# Shaping a nanobody against a DUF952 protein

The target is a DUF952 domain-containing protein from Oculatella sp. LEGE 06141: MGLIIHIAHPEHWQTAQTQGEYRPEGLEVEGFIHCSTVEQVIQVANAFYRGQHGLVLLVIDMERVRSPIKVEPPIHPNPEQADSVAEEQYPHIYGSLNLDAIVQVVDFSPNANGTFTLPAALKSV

The starting binder is a 122-residue nanobody: QVQLVESGGGSVQAGGSLRLSCAASGSTFFIKTMGWYRQAPGKQRELVAAITSRGTTDYADFVKGRFTISRDNAKNTVYLQMNSLKPEDTAVYYCKAELSYGADTKNTPDYWGQGTQVTVSS

A model of the two together, with the target as the first chain:
Amino acid sequence: MGLIIHIAHPEHWQTAQTQGEYRPEGLEVEGFIHCSTVEQVIQVANAFYRGQHGLVLLVIDMERVRSPIKVEPPIHPNPEQADSVAEEQYPHIYGSLNLDAIVQVVDFSPNANGTFTLPAALKSV
Amino acid sequence: QVQLVESGGGSVQAGGSLRLSCAASGSTFFIKTMGWYRQAPGKQRELVAAITSRGTTDYADFVKGRFTISRDNAKNTVYLQMNSLKPEDTAVYYCKAELSYGADTKNTPDYWGQGTQVTVSS
């Protein structure tokens, strides 16, 4: 089971439900949608989304994604520095996200101190 | 979270050289830009030099030609080679790291080191 996670702003998710595909502003700027594994998502949330309310996690089945997926460093990889690339890699979706690839949408709210913890819905049993 | 540790400061006579280092630890894979700022007594903190993860550099006009910034991504370390130092370069030099995850993030956190003193005597 190849599940990956995307942190979405409520306005981008709301727009996607109306338009039938998910196209955040970052897709136009960077050419891909940033995703994480379940093991990576909280580090990202605490670094970049601290204290933000109304977010959702899009739980995505990689096998259902129509756009190409590339596992690579988290920010604009530099091909000229490929042999010095950081070891930690993140899934990136190179194109819009078809909504039928999203198998779960999970509310994602910060704790009182502004940090995030993994929602119970995503914890393995 | 990113921690920054500066080193290489000290005292030098005018015309001398110093090499500052700033080592980053923590969430370093997200660092897009590292740079050096300085603050002399009674002045505001000002940019000296910055370098992106792709190697693009930016220098303040007052240091062009004398200082060189470089970056070792494998060590998460940025260097400032300071040549032809002048008394007016005397300041506390601060390392800064600017993180990015993507254009859709609304927070772009910045982290600062504690500073290292550079003193240039006549």

The site combines a largely aromatic patch (target His34, Val44, Phe48, Tyr49 and Tyr90), a proline-rich loop from Pro73 to Pro79, and an acidic stretch around Glu25 and Glu30. At the start, the binder's CDR1 and CDR3 loops share the patch, CDR3 also reaches the acidic stretch, and CDR2 meets the proline-rich loop.

Numbering runs sequentially along each chain, with no antibody scheme. All structures and outcomes here are computed predictions, not measurements.

## 1. Positions 54, 99, 100 and 109

Engineered into the starting binder, serine in place of Arg54, tryptophan in place of Leu99, arginine in place of Ser100 and glutamate in place of Pro109 loosen predicted binding.

Originally, Arg54 hydrogen-bonds to the backbone of target His76, while Leu99 and Pro109 rest against target Phe48. The mutant cannot be placed reliably, so the cause is uncertain: perhaps the missing arginine, perhaps new bulk or charge beside that ring.

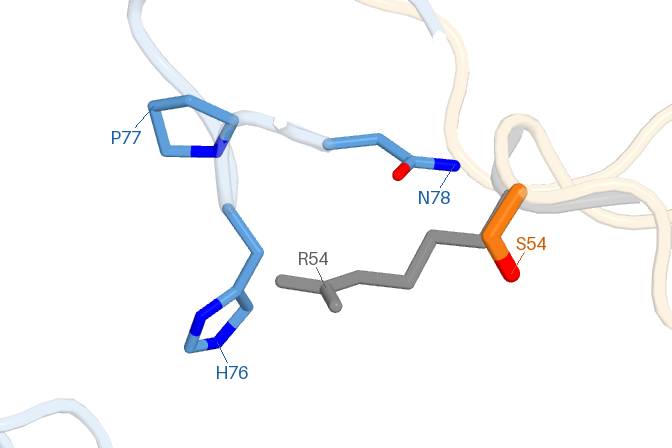
Serine (orange) in place of binder Arg54 (gray), overlaid on the earlier pose, with target His76, Pro77 and Asn78 (blue). Throughout, dashed lines are the polar contacts of just the one model drawn; some don't hold up in repeat predictions, and the text doesn't count them.

## 2. Position 102

This mutant has arginine in place of binder Gly102; the computed verdict is detrimental.

The glycine only grazes target Glu30 and His34. Arginine might seem a natural partner for the glutamate, but no dependable complex emerges. There may be too little room for so long a side chain.

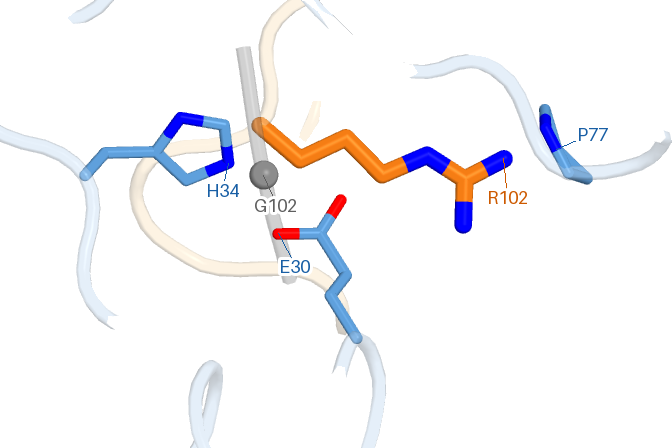
Arginine in place of binder Gly102, with target Glu30, His34 and Pro77.

## 3. Positions 29 and 101

Introduced together, valine in place of binder Phe29 and tryptophan in place of Tyr101 produce a large gain in predicted binding. This mutant becomes the current lead.

Trp101 keeps the tyrosine's backbone hydrogen bond to target His34 and its packing against His34, Val44 and Phe48, then extends to Cys35, Tyr49, Pro74 and Tyr90. Binder Val29 retains target Glu88 and adds Pro74. Hydrogen bonds from binder Tyr101 to target Ser36 and from binder Asn107 to target Arg50 disappear. The larger ring plausibly repays that cost by filling the patch, though the valine may share the credit.

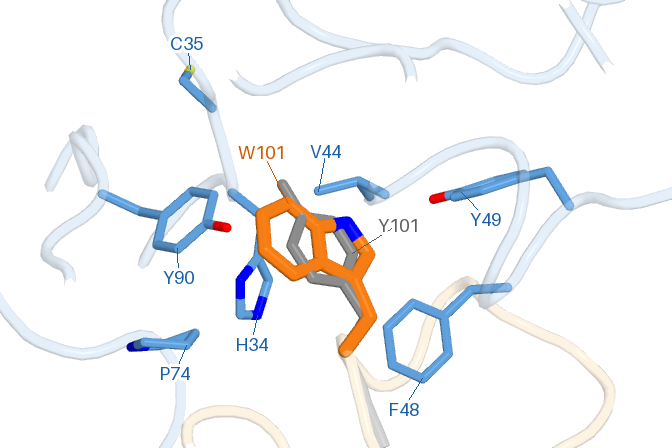
Tryptophan in place of binder Tyr101, with target His34, Val44, Phe48, Tyr49 and Tyr90.

## 4. Position 30

So, leucine in place of binder Phe30, versus the current lead: the mutant is predicted to bind far more weakly.

Phe30 nestles among target Gln43, Val44, Phe48, Pro74 and Tyr90, and with leucine the binder finds no convincing position. Hydrophobicity alone seems insufficient; the ring's size and flat face probably matter.

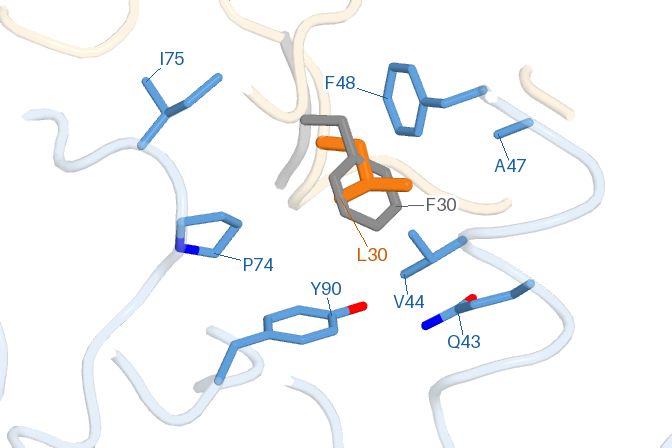
Leucine in place of binder Phe30, with target Gln43, Val44, Phe48, Pro74 and Tyr90.

## 5. Positions 54, 99, 103 and 104

Built into the current lead, lysine in place of Arg54, isoleucine in place of Leu99, methionine in place of Ala103 and asparagine in place of Asp104 greatly loosen modelled binding.

In the lead, Ala103 sits against target Val29 and Glu30, and Asp104 hydrogen-bonds to the backbone of target Glu25 and Gly26. Methionine could crowd this arrangement, but with no trustworthy mutant structure, the milder-looking mutations remain suspects too.

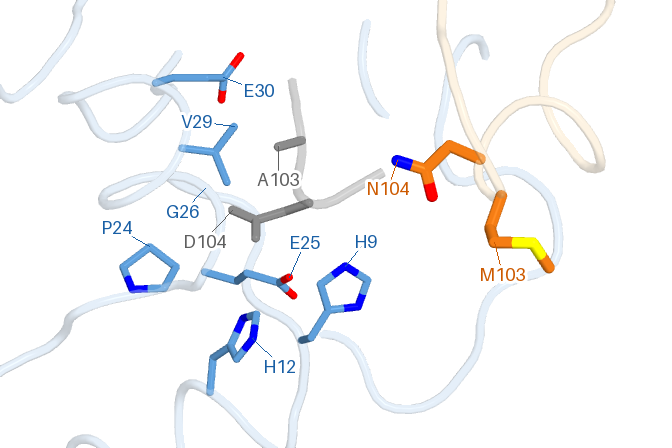
Asparagine in place of binder Asp104 and methionine in place of Ala103, overlaid on the earlier pose, with target Glu25, Gly26, Val29 and Glu30.

## 6. Positions 29, 31, 103 and 105

Next come isoleucine in place of binder Val29, arginine in place of Ile31, glycine in place of Ala103 and phenylalanine in place of Thr105; the predicted verdict is strongly detrimental.

Glycine removes the methyl group beside target Val29 and Glu30, while phenylalanine adds bulk where threonine already meets target Phe48 and Tyr49. Either could hurt, but the mutant's placement is too uncertain to assign blame.

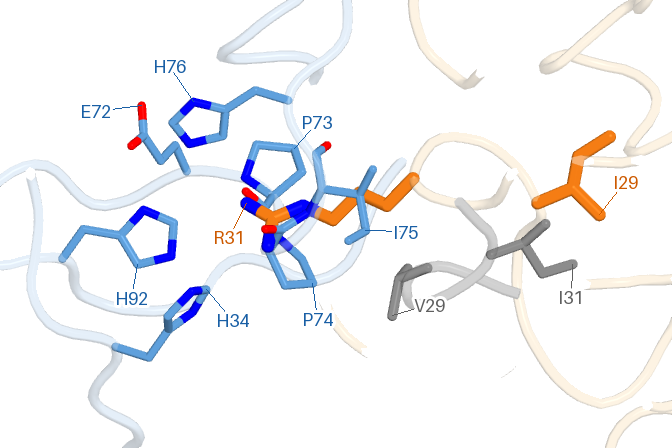
Arginine in place of binder Ile31 and isoleucine in place of Val29, overlaid on the earlier pose, with target Pro74, Ile75 and His76.

## 7. Positions 29, 100, 102 and 110

Introduced into the current lead, phenylalanine in place of Val29, glycine in place of Ser100, proline in place of Gly102 and glutamate in place of Asp110 produce a large loss in predicted binding.

The lead's Ser100 and Gly102 only brush the target, and its Asp110 makes no consistent contact. No reliable complex is found. One possibility is that glycine and proline distort the backbone on either side of binder Trp101.

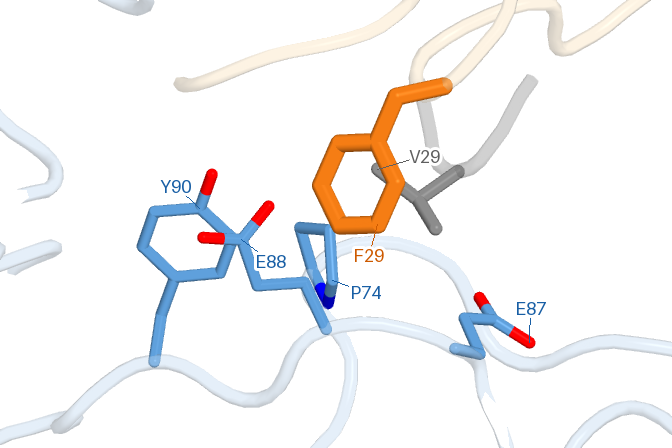
Phenylalanine in place of binder Val29, with target Pro74, Glu87, Glu88 and Tyr90.

## 8. Position 53

Now lysine in place of binder Ser53, versus the current lead: the mutant is predicted to bind tighter, and it takes over as lead.

Serine hardly reaches the target's proline-rich loop. Lysine lies along target Ile75 and Pro77, hydrogen-bonds to the Ile75 backbone and forms a salt bridge with Glu87, while its own backbone bonds to that of Asn78. A long hydrocarbon stem with a positive tip appears well suited to this nonpolar surface and its acidic neighbour.

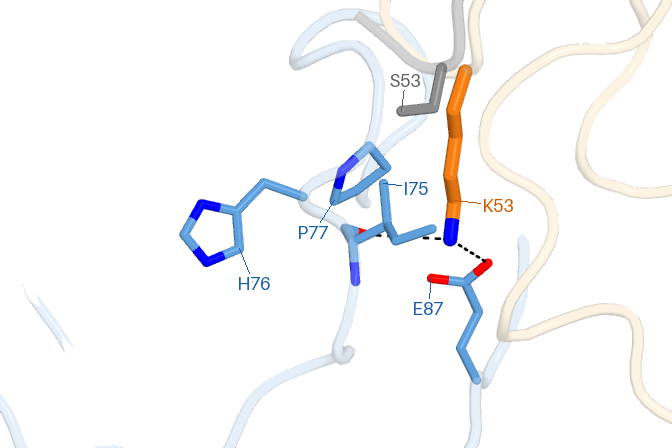
Lysine in place of binder Ser53, with target Ile75, His76, Pro77 and Glu87.

## 9. Positions 53, 100, 102 and 105

Engineered into the current lead, serine in place of Lys53, glycine in place of Ser100, proline in place of Gly102 and valine in place of Thr105 sharply loosen predicted binding.

Serine cannot supply the salt bridge to target Glu87, and the binder has no clear placement. The glycine and proline pair also appears in mutant 7, which makes it suspect, although it is never tested alone.

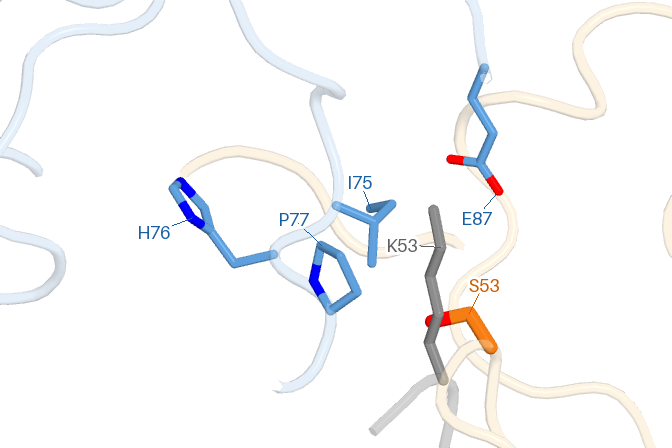
Serine in place of binder Lys53, with target Ile75, His76, Pro77 and Glu87.

## 10. Position 104

With tyrosine in place of binder Asp104, the computed verdict is detrimental.

Asp104 sits near the like charge of target Glu25, so replacing it looks attractive. Tyrosine does lie against target His12, Glu25 and Gly26, but the hydrogen bonds to His9, Glu25 and Gly26 vanish. Elsewhere, binder Arg54 loses its bond to target Asn78, and binder Trp101 its contact with target Cys35. The aspartate's hydrogen bonds seem to outweigh any repulsion.

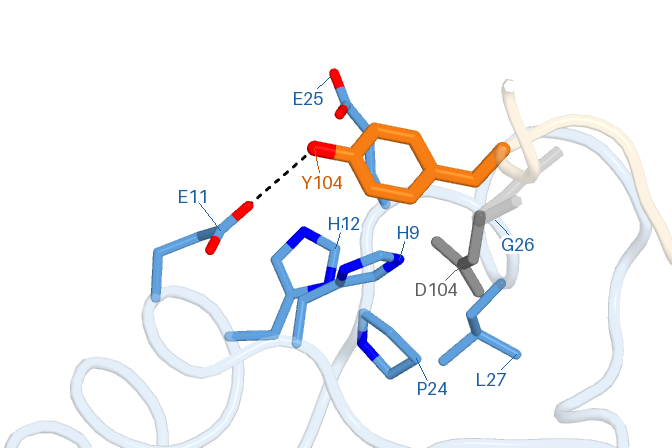
Tyrosine in place of binder Asp104, with target His9, His12, Glu25 and Gly26.

## 11. Positions 27, 100, 102 and 107

Added to the current lead, leucine in place of Ser27, arginine in place of Ser100, serine in place of Gly102 and tyrosine in place of Asn107 produce a gain in predicted binding. All four carry forward.

Binder Leu27 and Ser102 turn glancing contacts into packing against target Gln43 and His34, respectively. Tyr107 stays against target Phe48, without asparagine's hydrogen bond, and Arg100 remains peripheral. Binder Trp101 also gains a hydrogen bond to target Tyr49, and binder Ala103 settles against target Glu30. Several small improvements may be adding up, but none is isolated.

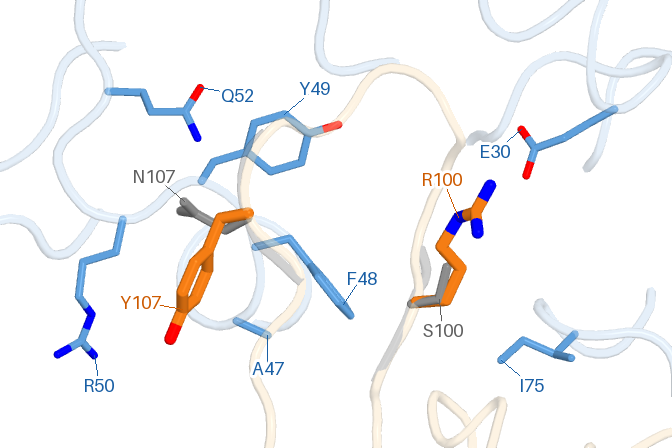
Tyrosine in place of binder Asn107 and arginine in place of Ser100, with target Glu30, Phe48, Tyr49 and Ile75.

## 12. Positions 53, 101, 102 and 107

So, serine in place of binder Lys53, tyrosine in place of Trp101, glycine in place of Ser102 and asparagine in place of Tyr107, versus the current lead: the mutant is expected to bind more weakly.

Position 53 gives up its salt bridge and hydrogen bonds, and the smaller ring at 101 no longer reaches target Cys35, Pro74 or Tyr90. Asn107 hydrogen-bonds to the backbone of target Phe48 and Arg50, apparently without making up the difference.

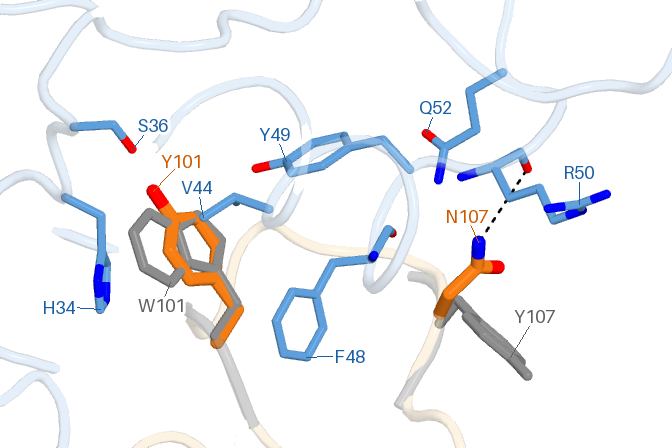
Tyrosine in place of binder Trp101 and asparagine in place of Tyr107, with target His34, Phe48, Tyr49 and Arg50.

## 13. Positions 32 and 105

Engineered into the current lead, leucine in place of Lys32 and valine in place of Thr105 roughly preserve predicted binding. Neither is kept.

Leu32 rests on target Ile75, which lysine only skims, and Val105 touches target Phe48 as well as Tyr49. The extra nonpolar contact brings no evident benefit.

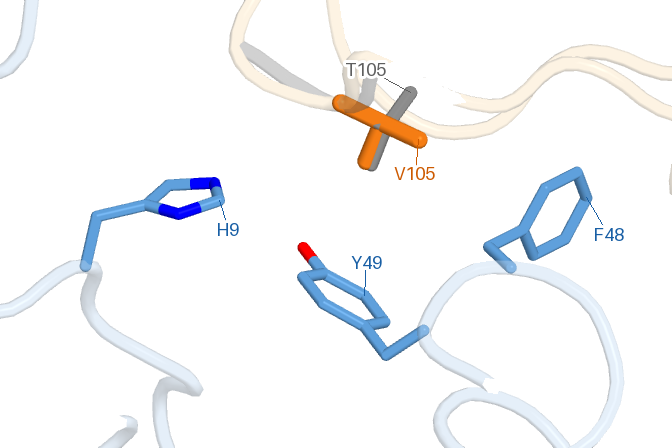
Valine in place of binder Thr105, with target His9, Phe48 and Tyr49.

## 14. Position 32

For leucine in place of binder Lys32 alone, the computed verdict is inconsequential, and the current lead stands.

Leucine again meets target Ile75, and the contacts do not explain why that fails to help. Read alongside mutant 13, this suggests that valine at 105 is also close to neutral.

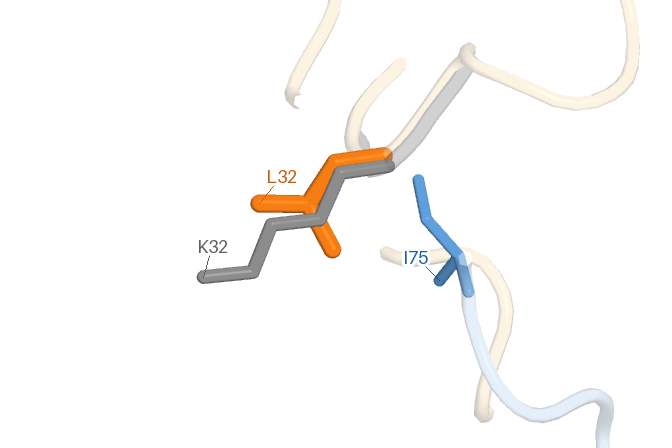
Leucine in place of binder Lys32, with target Ile75.

## 15. Positions 54 and 101

Introduced into the current lead, leucine in place of Arg54 and histidine in place of Trp101 produce a loss in modelled binding.

His101 holds target His34, Val44 and Phe48 but lets go of Cys35, Tyr49, Pro74 and Tyr90. Leu54 keeps target His76 without the backbone bond to Asn78, and binder Asn73 loses its bond to target Gln81. The smaller ring is a likely contributor, though both mutations may matter.

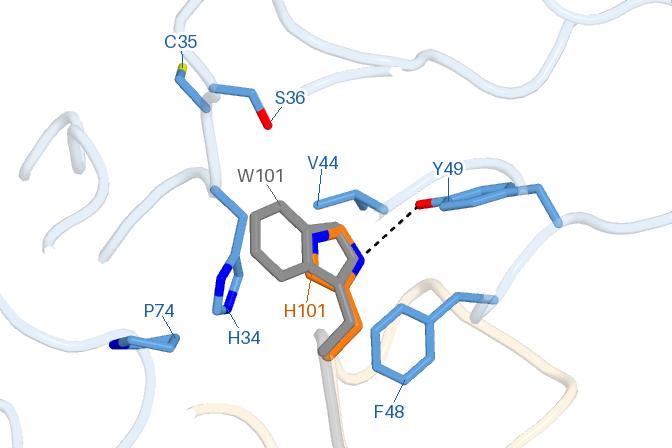
Histidine in place of binder Trp101, with target His34, Cys35, Phe48, Tyr49 and Pro74.

## 16. Positions 100, 101, 103 and 105

Now alanine in place of binder Arg100, tyrosine in place of Trp101, glycine in place of Ala103 and serine in place of Thr105, versus the current lead: predicted binding is weaker.

Tyrosine again covers less of the aromatic patch, and Gly103 loses alanine's hold on target Val29 and Glu30. Ser105 adds hydrogen bonds to target Phe48, Tyr49 and Gln52, but as in mutant 12, new polar contacts do not seem to repay lost packing.

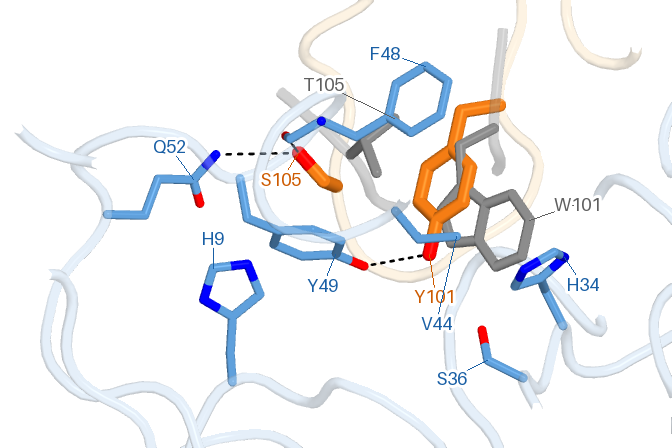
Tyrosine in place of binder Trp101 and serine in place of Thr105, with target His34, Phe48, Tyr49 and Gln52.

## What this target wants

The best design overall is mutant 11, predicted to bind far better than the start: QVQLVESGGGSVQAGGSLRLSCAASGLTVFIKTMGWYRQAPGKQRELVAAITKRGTTDYADFVKGRFTISRDNAKNTVYLQMNSLKPEDTAVYYCKAELRWSADTKYTPDYWGQGTQVTVSS

It carries Leu27, Val29, Lys53, Arg100, Trp101, Ser102 and Tyr107, and its interface is modelled with confidence.

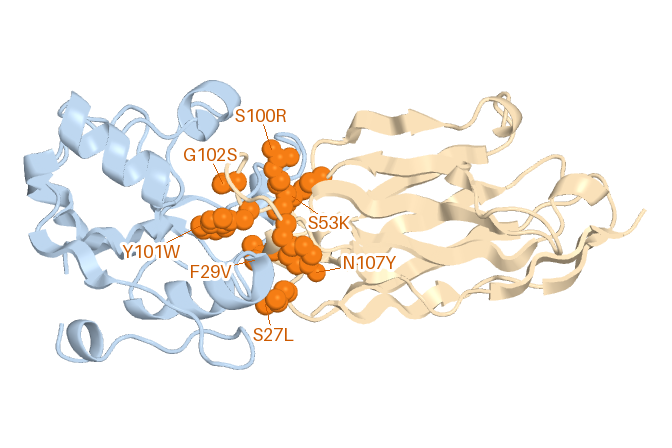
The whole final complex, with the target pale blue, the binder pale orange and side chains that differ from the start as orange spheres.

The predictions favor large aromatics against the target's aromatic patch: phenylalanine at binder position 30 and tryptophan at 101. They also favor lysine at 53, spanning the proline-rich loop to target Glu87, and aspartate at 104, hydrogen-bonding to the target backbone. Single mutations support the choices at 30, 53 and 104, while the case for 101 rests on consistent results from combined mutations.

More tentatively, they favor small residues at binder positions 102 and 103 (serine and alanine), aliphatic ones at 27 and 29, and nonpolar surfaces at 99, 107 and 109 around target Phe48. Positions 32 and 105 tolerate leucine and valine without gain.

They argue against shrinking either aromatic anchor, placing arginine at 102, flanking Trp101 with glycine and proline, or trading the hydrogen bonds of binder Asp104 for a bulky ring.